# Interface mutations in a minibinder against a putative nickel-responsive regulator

The binder covers an exposed β-strand edge and the adjoining, largely hydrophobic sheet face of a putative nickel-responsive regulator from a Candidatus Woesearchaeota archaeon. All structures and binding outcomes described here are computed, and none has been tested experimentally.

Target sequence: MDKVIRTGISFEPKLLKLFDRFIKEKGYTNRSEAISDIIRDRLTHHHEENIVGTIKVIYDQRVGHYSKNVSNLQHDYHCQIVSSMHTYLDHHMCLELIVVKGSVERIRKLLDKVKKTEGVKEAVLLLENKTKK

Starting binder, 73 residues: SRRLRRMKVLVRVHDGDRVREFYATYEYWDDDDDLEEILRFMFRHNPDYRVDITLLEDENGEPYAIVDIRRRR

Predicted complex (target, then binder):
């Protein structure tokens, strides 16, 4: 830690309160340490060739062709899709969890295509941290 | 070659004494022998919760799973 550059970051108050609780739970000594670790971990996963993650999708089953589009994506991304689970949240909204493995580039392309599918309200990629080695 | 398999999953979310249940369909490849680990990975992205997986068979011999999700205390 020979050189440190200082900058400012704005937070919503409720988010910062939750973050401070997370900092204490994880044993960080300060916010700067925690933020640096989170950023470093994200940048490490961005460059990895073989990552494992979960894509969480929330979609409106009435609106579109999500099931057909996902079937087409499973064909194109067969090597990246490990497994999936779907359930109904209510009469209109569904949750799908897709376990993926592969290069960040291929998985981000899959995520982008899912995000662009009609009826999708939310799609996020949750990555596994592999910094142990 | 690999075969795509399906399994019913009962997800139980515990909030104190209340339990909410969701039925889900889980799709996996028949050459995977890590079903419990994959299911656990699917739910492990929330560190505030403990996830317990139970693999079972119904009256017809068909496999199913129960996923119990509890807040860590």

Each mutant is compared with the template, the best design so far, which changes only where stated. Residues spelled out in full belong to the binder, and three-letter names denote the target unless marked otherwise.

## The pairing strand and the helix

The first mutant combines tyrosine 23 to leucine, phenylalanine 43 to valine and arginine 44 to proline. Tyrosine 23, on the strand that pairs with the target, hydrogen-bonds through its backbone to Thr87. In the helix, phenylalanine 43 rests on Met85, and arginine 44 has no stable partner. The mutant's affinity is estimated to be lower than the template's. No reliable pose emerges. Proline may distort the helix, but the mutations cannot be separated.

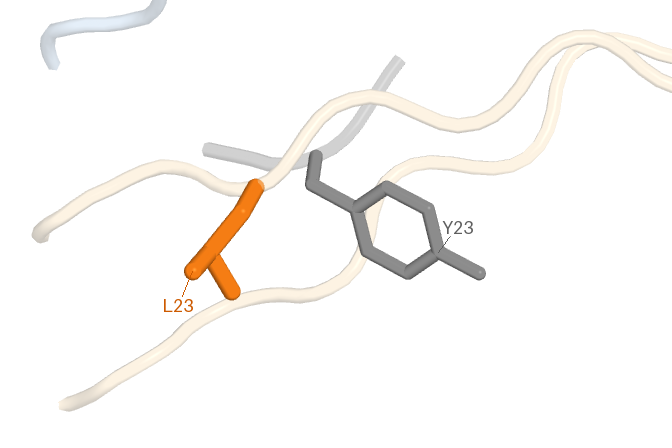
Tyrosine 23 to leucine, with the old side chain gray and the new orange; target residues, blue in other close-ups, are too distant to appear. Only one of the repeated predictions is pictured each time, with dashes for its possible hydrogen bonds; the discussion ignores those that don't recur across predictions.

Phenylalanine 41 to lysine replaces a helix residue lying against Val52, Gly53, Val99 and Glu128. After this mutation, the binder is predicted to bind more loosely. Its placement becomes uncertain, plausibly because burying a charge in this mostly nonpolar patch is costly.

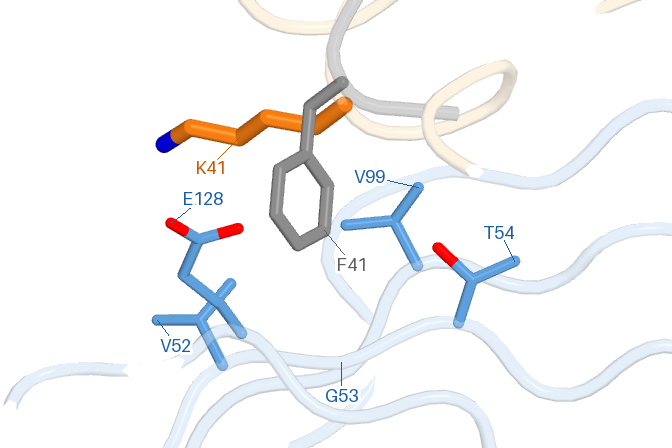
Phenylalanine 41 to lysine, overlaid on the template's pose, with Val52, Gly53, Val99 and Glu128.

The next mutant carries alanine 24 to serine, threonine 25 to glutamine and phenylalanine 41 to arginine. The original residues respectively touch Met85, pair with the His86 backbone and cover the Val52 patch. Together, the mutations appear to disfavor binding in the model. No dependable complex results. Charge at position 41 may again be responsible, although the strand mutations could contribute.

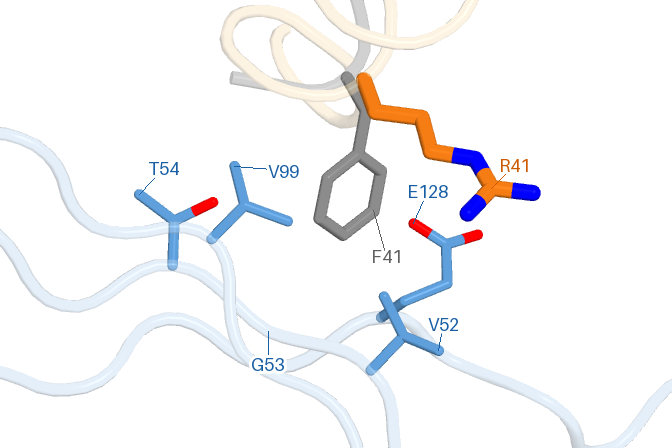
Phenylalanine 41 to arginine, overlaid on the template's pose, with Val52, Gly53, Val99 and Glu128.

Tyrosine 26 to phenylalanine removes the hydroxyl from a strand residue contacting Ser83 and Met85. The mutant's computed affinity seems higher than the template's. The ring keeps the same partners, so the contacts do not explain the gain. This mutant becomes the template.

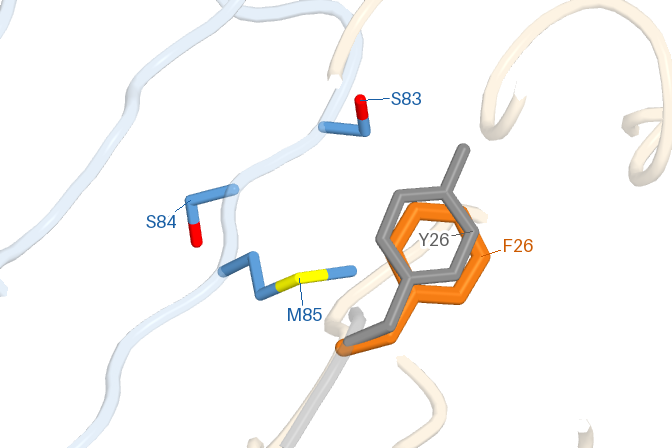
Tyrosine 26 to phenylalanine, beside Ser83, Ser84 and Met85.

Tyrosine 23 to glutamine alters the strand residue whose backbone bonds to Thr87. With glutamine in place, predicted binding stays about level. The bond persists, presumably because it needs no particular side chain. Elsewhere, binder Arg2 gains a hydrogen bond to the His78 backbone and binder Val9 settles against Met85.

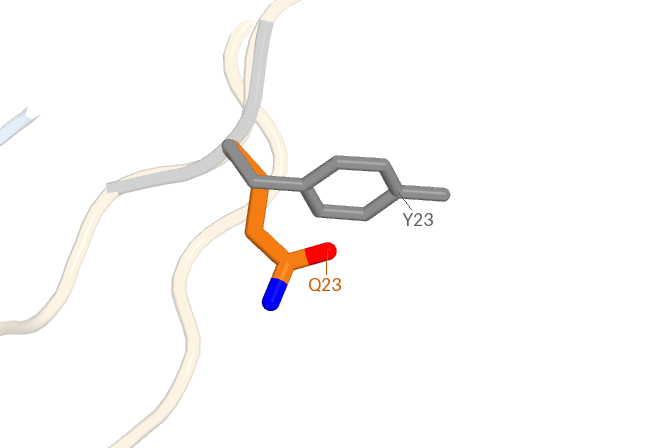
Tyrosine 23 to glutamine, with no target residue near enough to draw.

## The surface around Met85

Methionine 42 to valine shortens a helix side chain that reaches Ser83, Ser84, Met85 and Val99. Affinity is estimated to fall below that of the template. Valine retains only Met85, and binder Thr25 stops packing against His86. The short, branched side chain probably leaves space unfilled.

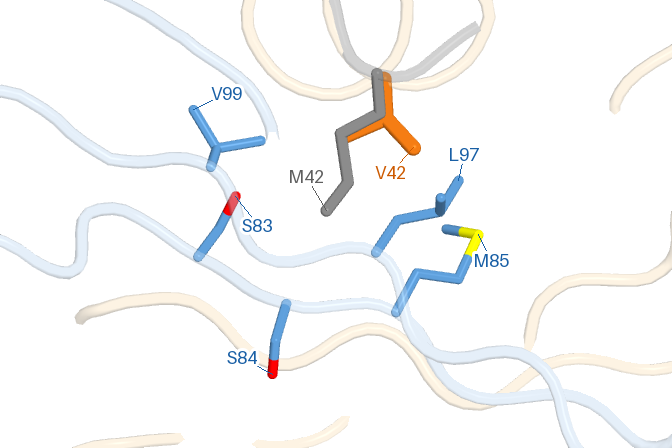
Methionine 42 to valine, with Ser83, Ser84, Met85, Leu97 and Val99.

Alanine 24 to isoleucine enlarges a strand residue that sits against Met85. After this mutation, the binder is expected to bind far more loosely. It cannot be placed with confidence, which suggests that the added bulk crowds Met85 and obstructs strand pairing.

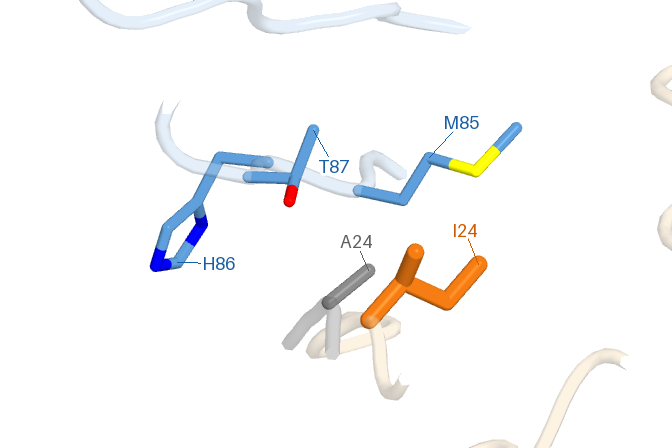
Alanine 24 to isoleucine, beside Met85, His86 and Thr87.

Phenylalanine 43 to tryptophan expands a ring that meets Met85 from the helix. Taken on its own, the mutation appears to disfavor modelled binding. Tryptophan touches Leu97 as well as Met85, so lost contact does not account for the result. The larger ring may simply fit less well.

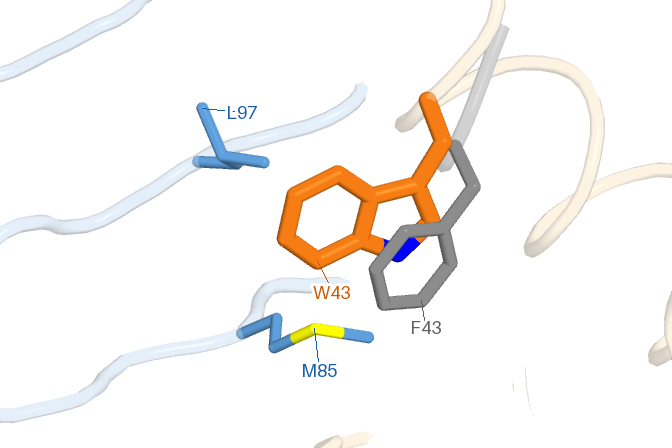
Phenylalanine 43 to tryptophan, with Met85 and Leu97.

Methionine 42 to threonine puts a small polar residue where the template contacts Ser83, Ser84, Met85 and Val99. Predicted affinity seems essentially unchanged. Threonine keeps Met85 and Val99 and hydrogen-bonds to Ser83, which valine's side chain cannot do, and this may offset its shorter reach. Binder Ala24 and Phe26 lose Met85, while binder Arg2 and His45 gain His78 and Leu97, respectively. The template keeps methionine.

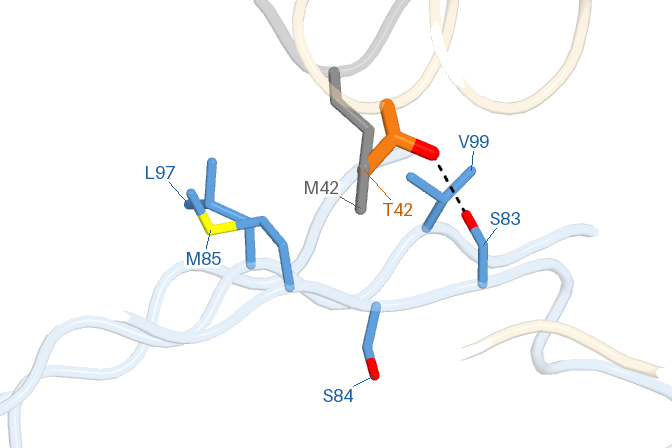
Methionine 42 to threonine, with Ser83, Ser84, Met85, Leu97 and Val99.

Valine 9 to isoleucine extends a residue on the binder's first strand that only grazes Met85. With isoleucine in place, computed binding holds roughly steady. The new side chain lies against Met85, but binder Phe26 loses that contact, so the effects may cancel.

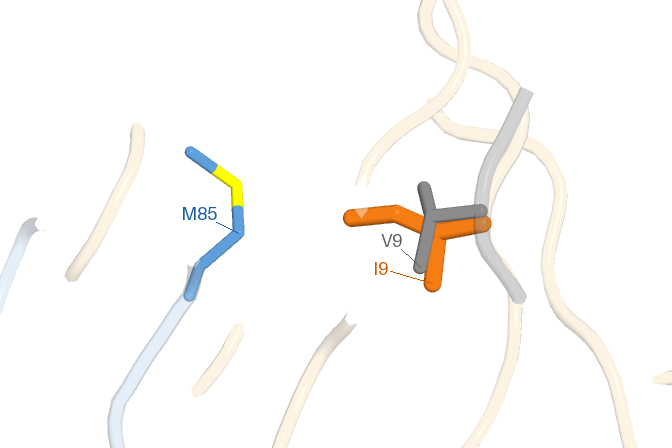
Valine 9 to isoleucine, beside Met85.

## The rim and the surface around Ser83 and Ser84

Glutamate 37 to lysine reverses the charge of a helix residue with no persistent target contact. The mutant's affinity is estimated to be close to the template's. Lysine also finds no lasting partner, suggesting that charge matters little here.

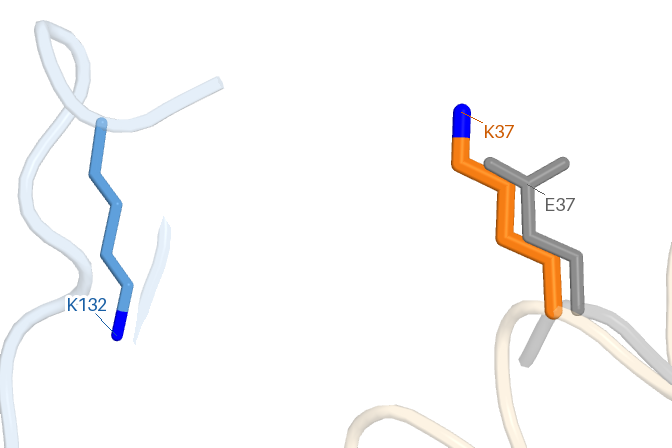
Glutamate 37 to lysine, with target Lys132.

Glutamate 27 to threonine changes a strand residue that hydrogen-bonds to Gln74 and Ser84, pairs with the Ser84 backbone and lies near Glu96. After this mutation, the binder is predicted to bind more tightly. Only the backbone pairing remains. Relief of repulsion from Glu96, together with threonine's preference for strands, probably outweighs the lost bonds. This mutant becomes the template.

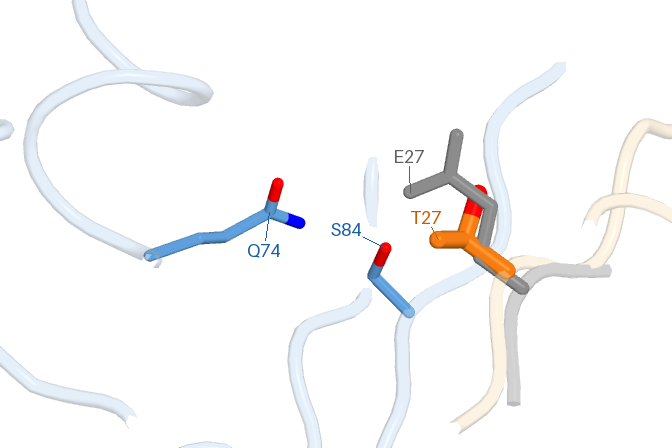
Glutamate 27 to threonine, with Gln74 and Ser84.

Phenylalanine 26 to tyrosine restores the hydroxyl to the ring lying on Ser83 and Met85. On its own, the mutation appears to favor predicted binding, and it is carried forward. Tyrosine keeps both contacts and adds a hydrogen bond to Ser83. Binder Arg2 bonds to the His78 backbone, although binder Trp29 and Ile38 leave Val82 and binder Phe41 leaves Glu128. The opposite exchange is favored alongside glutamate 27, where tyrosine lacks the Ser83 bond, so the hydroxyl's value may depend on its neighbor.

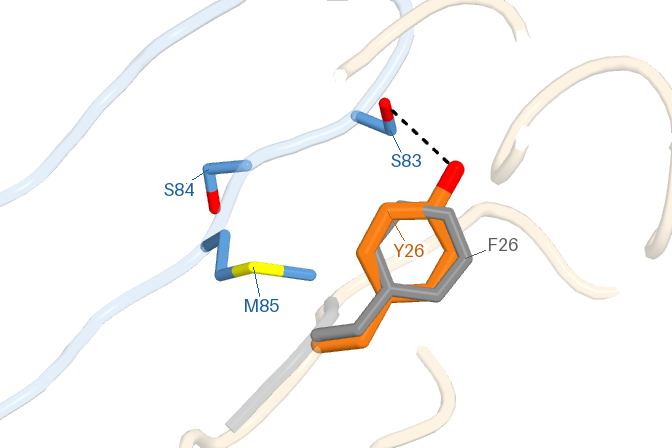
Phenylalanine 26 to tyrosine, beside Ser83, Ser84 and Met85.

Methionine 42 to isoleucine branches a side chain that now touches Ser84, Met85, Leu97 and Val99. Modelled affinity seems lower than the template's. Isoleucine keeps the hydrophobic partners but loses Ser84, while binder Trp29 regains Val82. Like valine, it probably suffers from lacking both methionine's reach and threonine's hydroxyl.

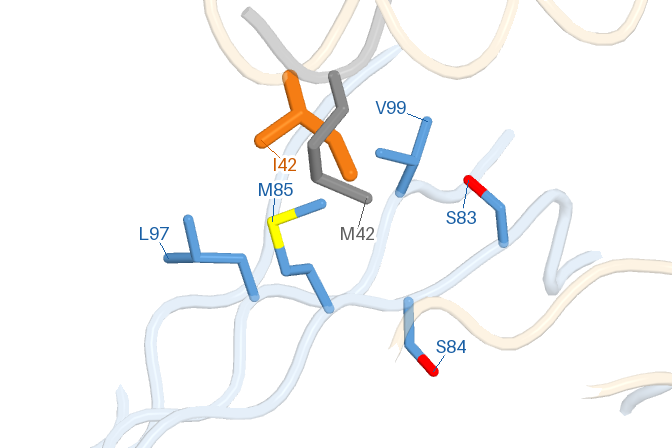
Methionine 42 to isoleucine, with Ser83, Ser84, Met85, Leu97 and Val99.

## The surface around Val52 and Thr54

This mutant combines tyrosine 23 to proline, aspartate 32 to isoleucine and phenylalanine 41 to isoleucine. In the template, tyrosine 23 bonds through its backbone to Thr87, aspartate 32 occupies a loop without a steady partner, and phenylalanine 41 covers Val52 and Val99. With these mutations in place, predicted binding rises, and all three enter the template.

Proline preserves the Thr87 bond, and isoleucine 32 brushes Val82. Isoleucine 41 contacts Val52 and Glu128, and its backbone hydrogen-bonds to Thr54. Binder Ile38 gains Val82 and Val99 and binder Phe43 gains Leu97, whereas binder Leu4 and Phe22 lose Gln74 and Thr87, respectively. The helix may sit more snugly on the sheet, but no single mutation can be credited.

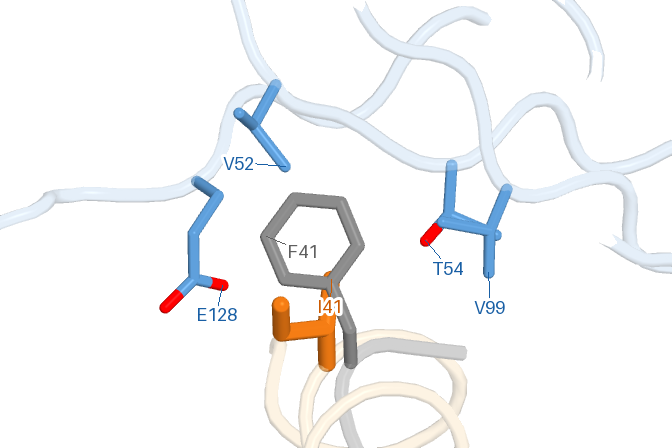
Phenylalanine 41 to isoleucine, with the previous binder overlaid on the new pose, beside Val52, Thr54, Val99 and Glu128.

Histidine 45 to leucine replaces a loop residue that hydrogen-bonds to Thr54 and leans on Thr54 and Leu126. After this mutation, the binder is expected to bind much as before. Leucine makes no stable contact, binder Val9 loses Met85, and binder Arg44 trades its Glu128 salt bridge for contact with Leu126. The contacts do not explain why these losses cost so little. The template keeps histidine.

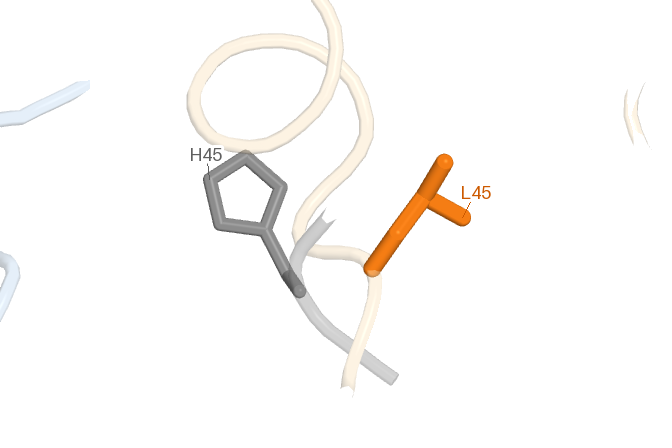
Histidine 45 to leucine, with the template overlaid on the new pose and no target residue near enough to draw.

## The whole interface

The best design carries tyrosine 23 to proline, glutamate 27 to threonine, aspartate 32 to isoleucine and phenylalanine 41 to isoleucine. Its interface is modelled with confidence, and its predicted binding ranks far above that of the starting binder.

Final sequence: SRRLRRMKVLVRVHDGDRVREFPATYTYWDDIDDLEEILRIMFRHNPDYRVDITLLEDENGEPYAIVDIRRRR

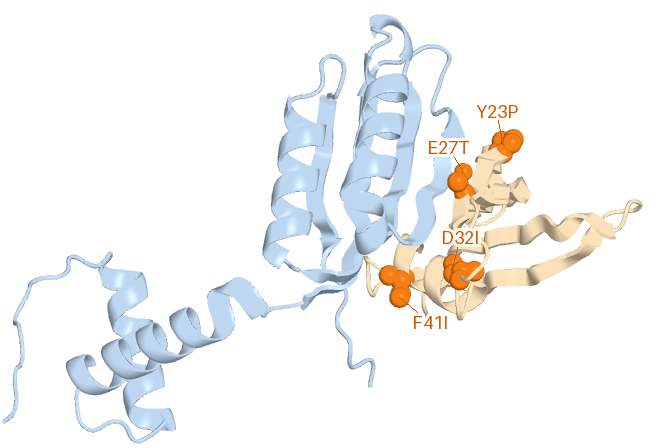
The final complex, with the target pale blue, the binder pale orange and side chains that differ from the start as orange spheres.

The predictions favor a binder strand, positions 23 to 27, whose backbone bonds along the target edge from Ser84 to Thr87. They prefer a small residue at 24, an aromatic ring at 26 and neutral threonine at 27, with tyrosine the better ring once that threonine is present. Position 23 tolerates quite different side chains.

On the helix, they favor hydrophobic cover for the sheet: isoleucine 38 over Val82 and Val99, a nonpolar residue at 41 over Val52, and methionine 42 and phenylalanine 43 over Met85 and Leu97. Threonine is an acceptable alternative at 42, and the substitutions tried at 9, 37 and 45 matter little. The predictions disfavor bulk at 24, negative charge at 27 near Glu96, positive charge at 41, valine or isoleucine at 42, and tryptophan at 43.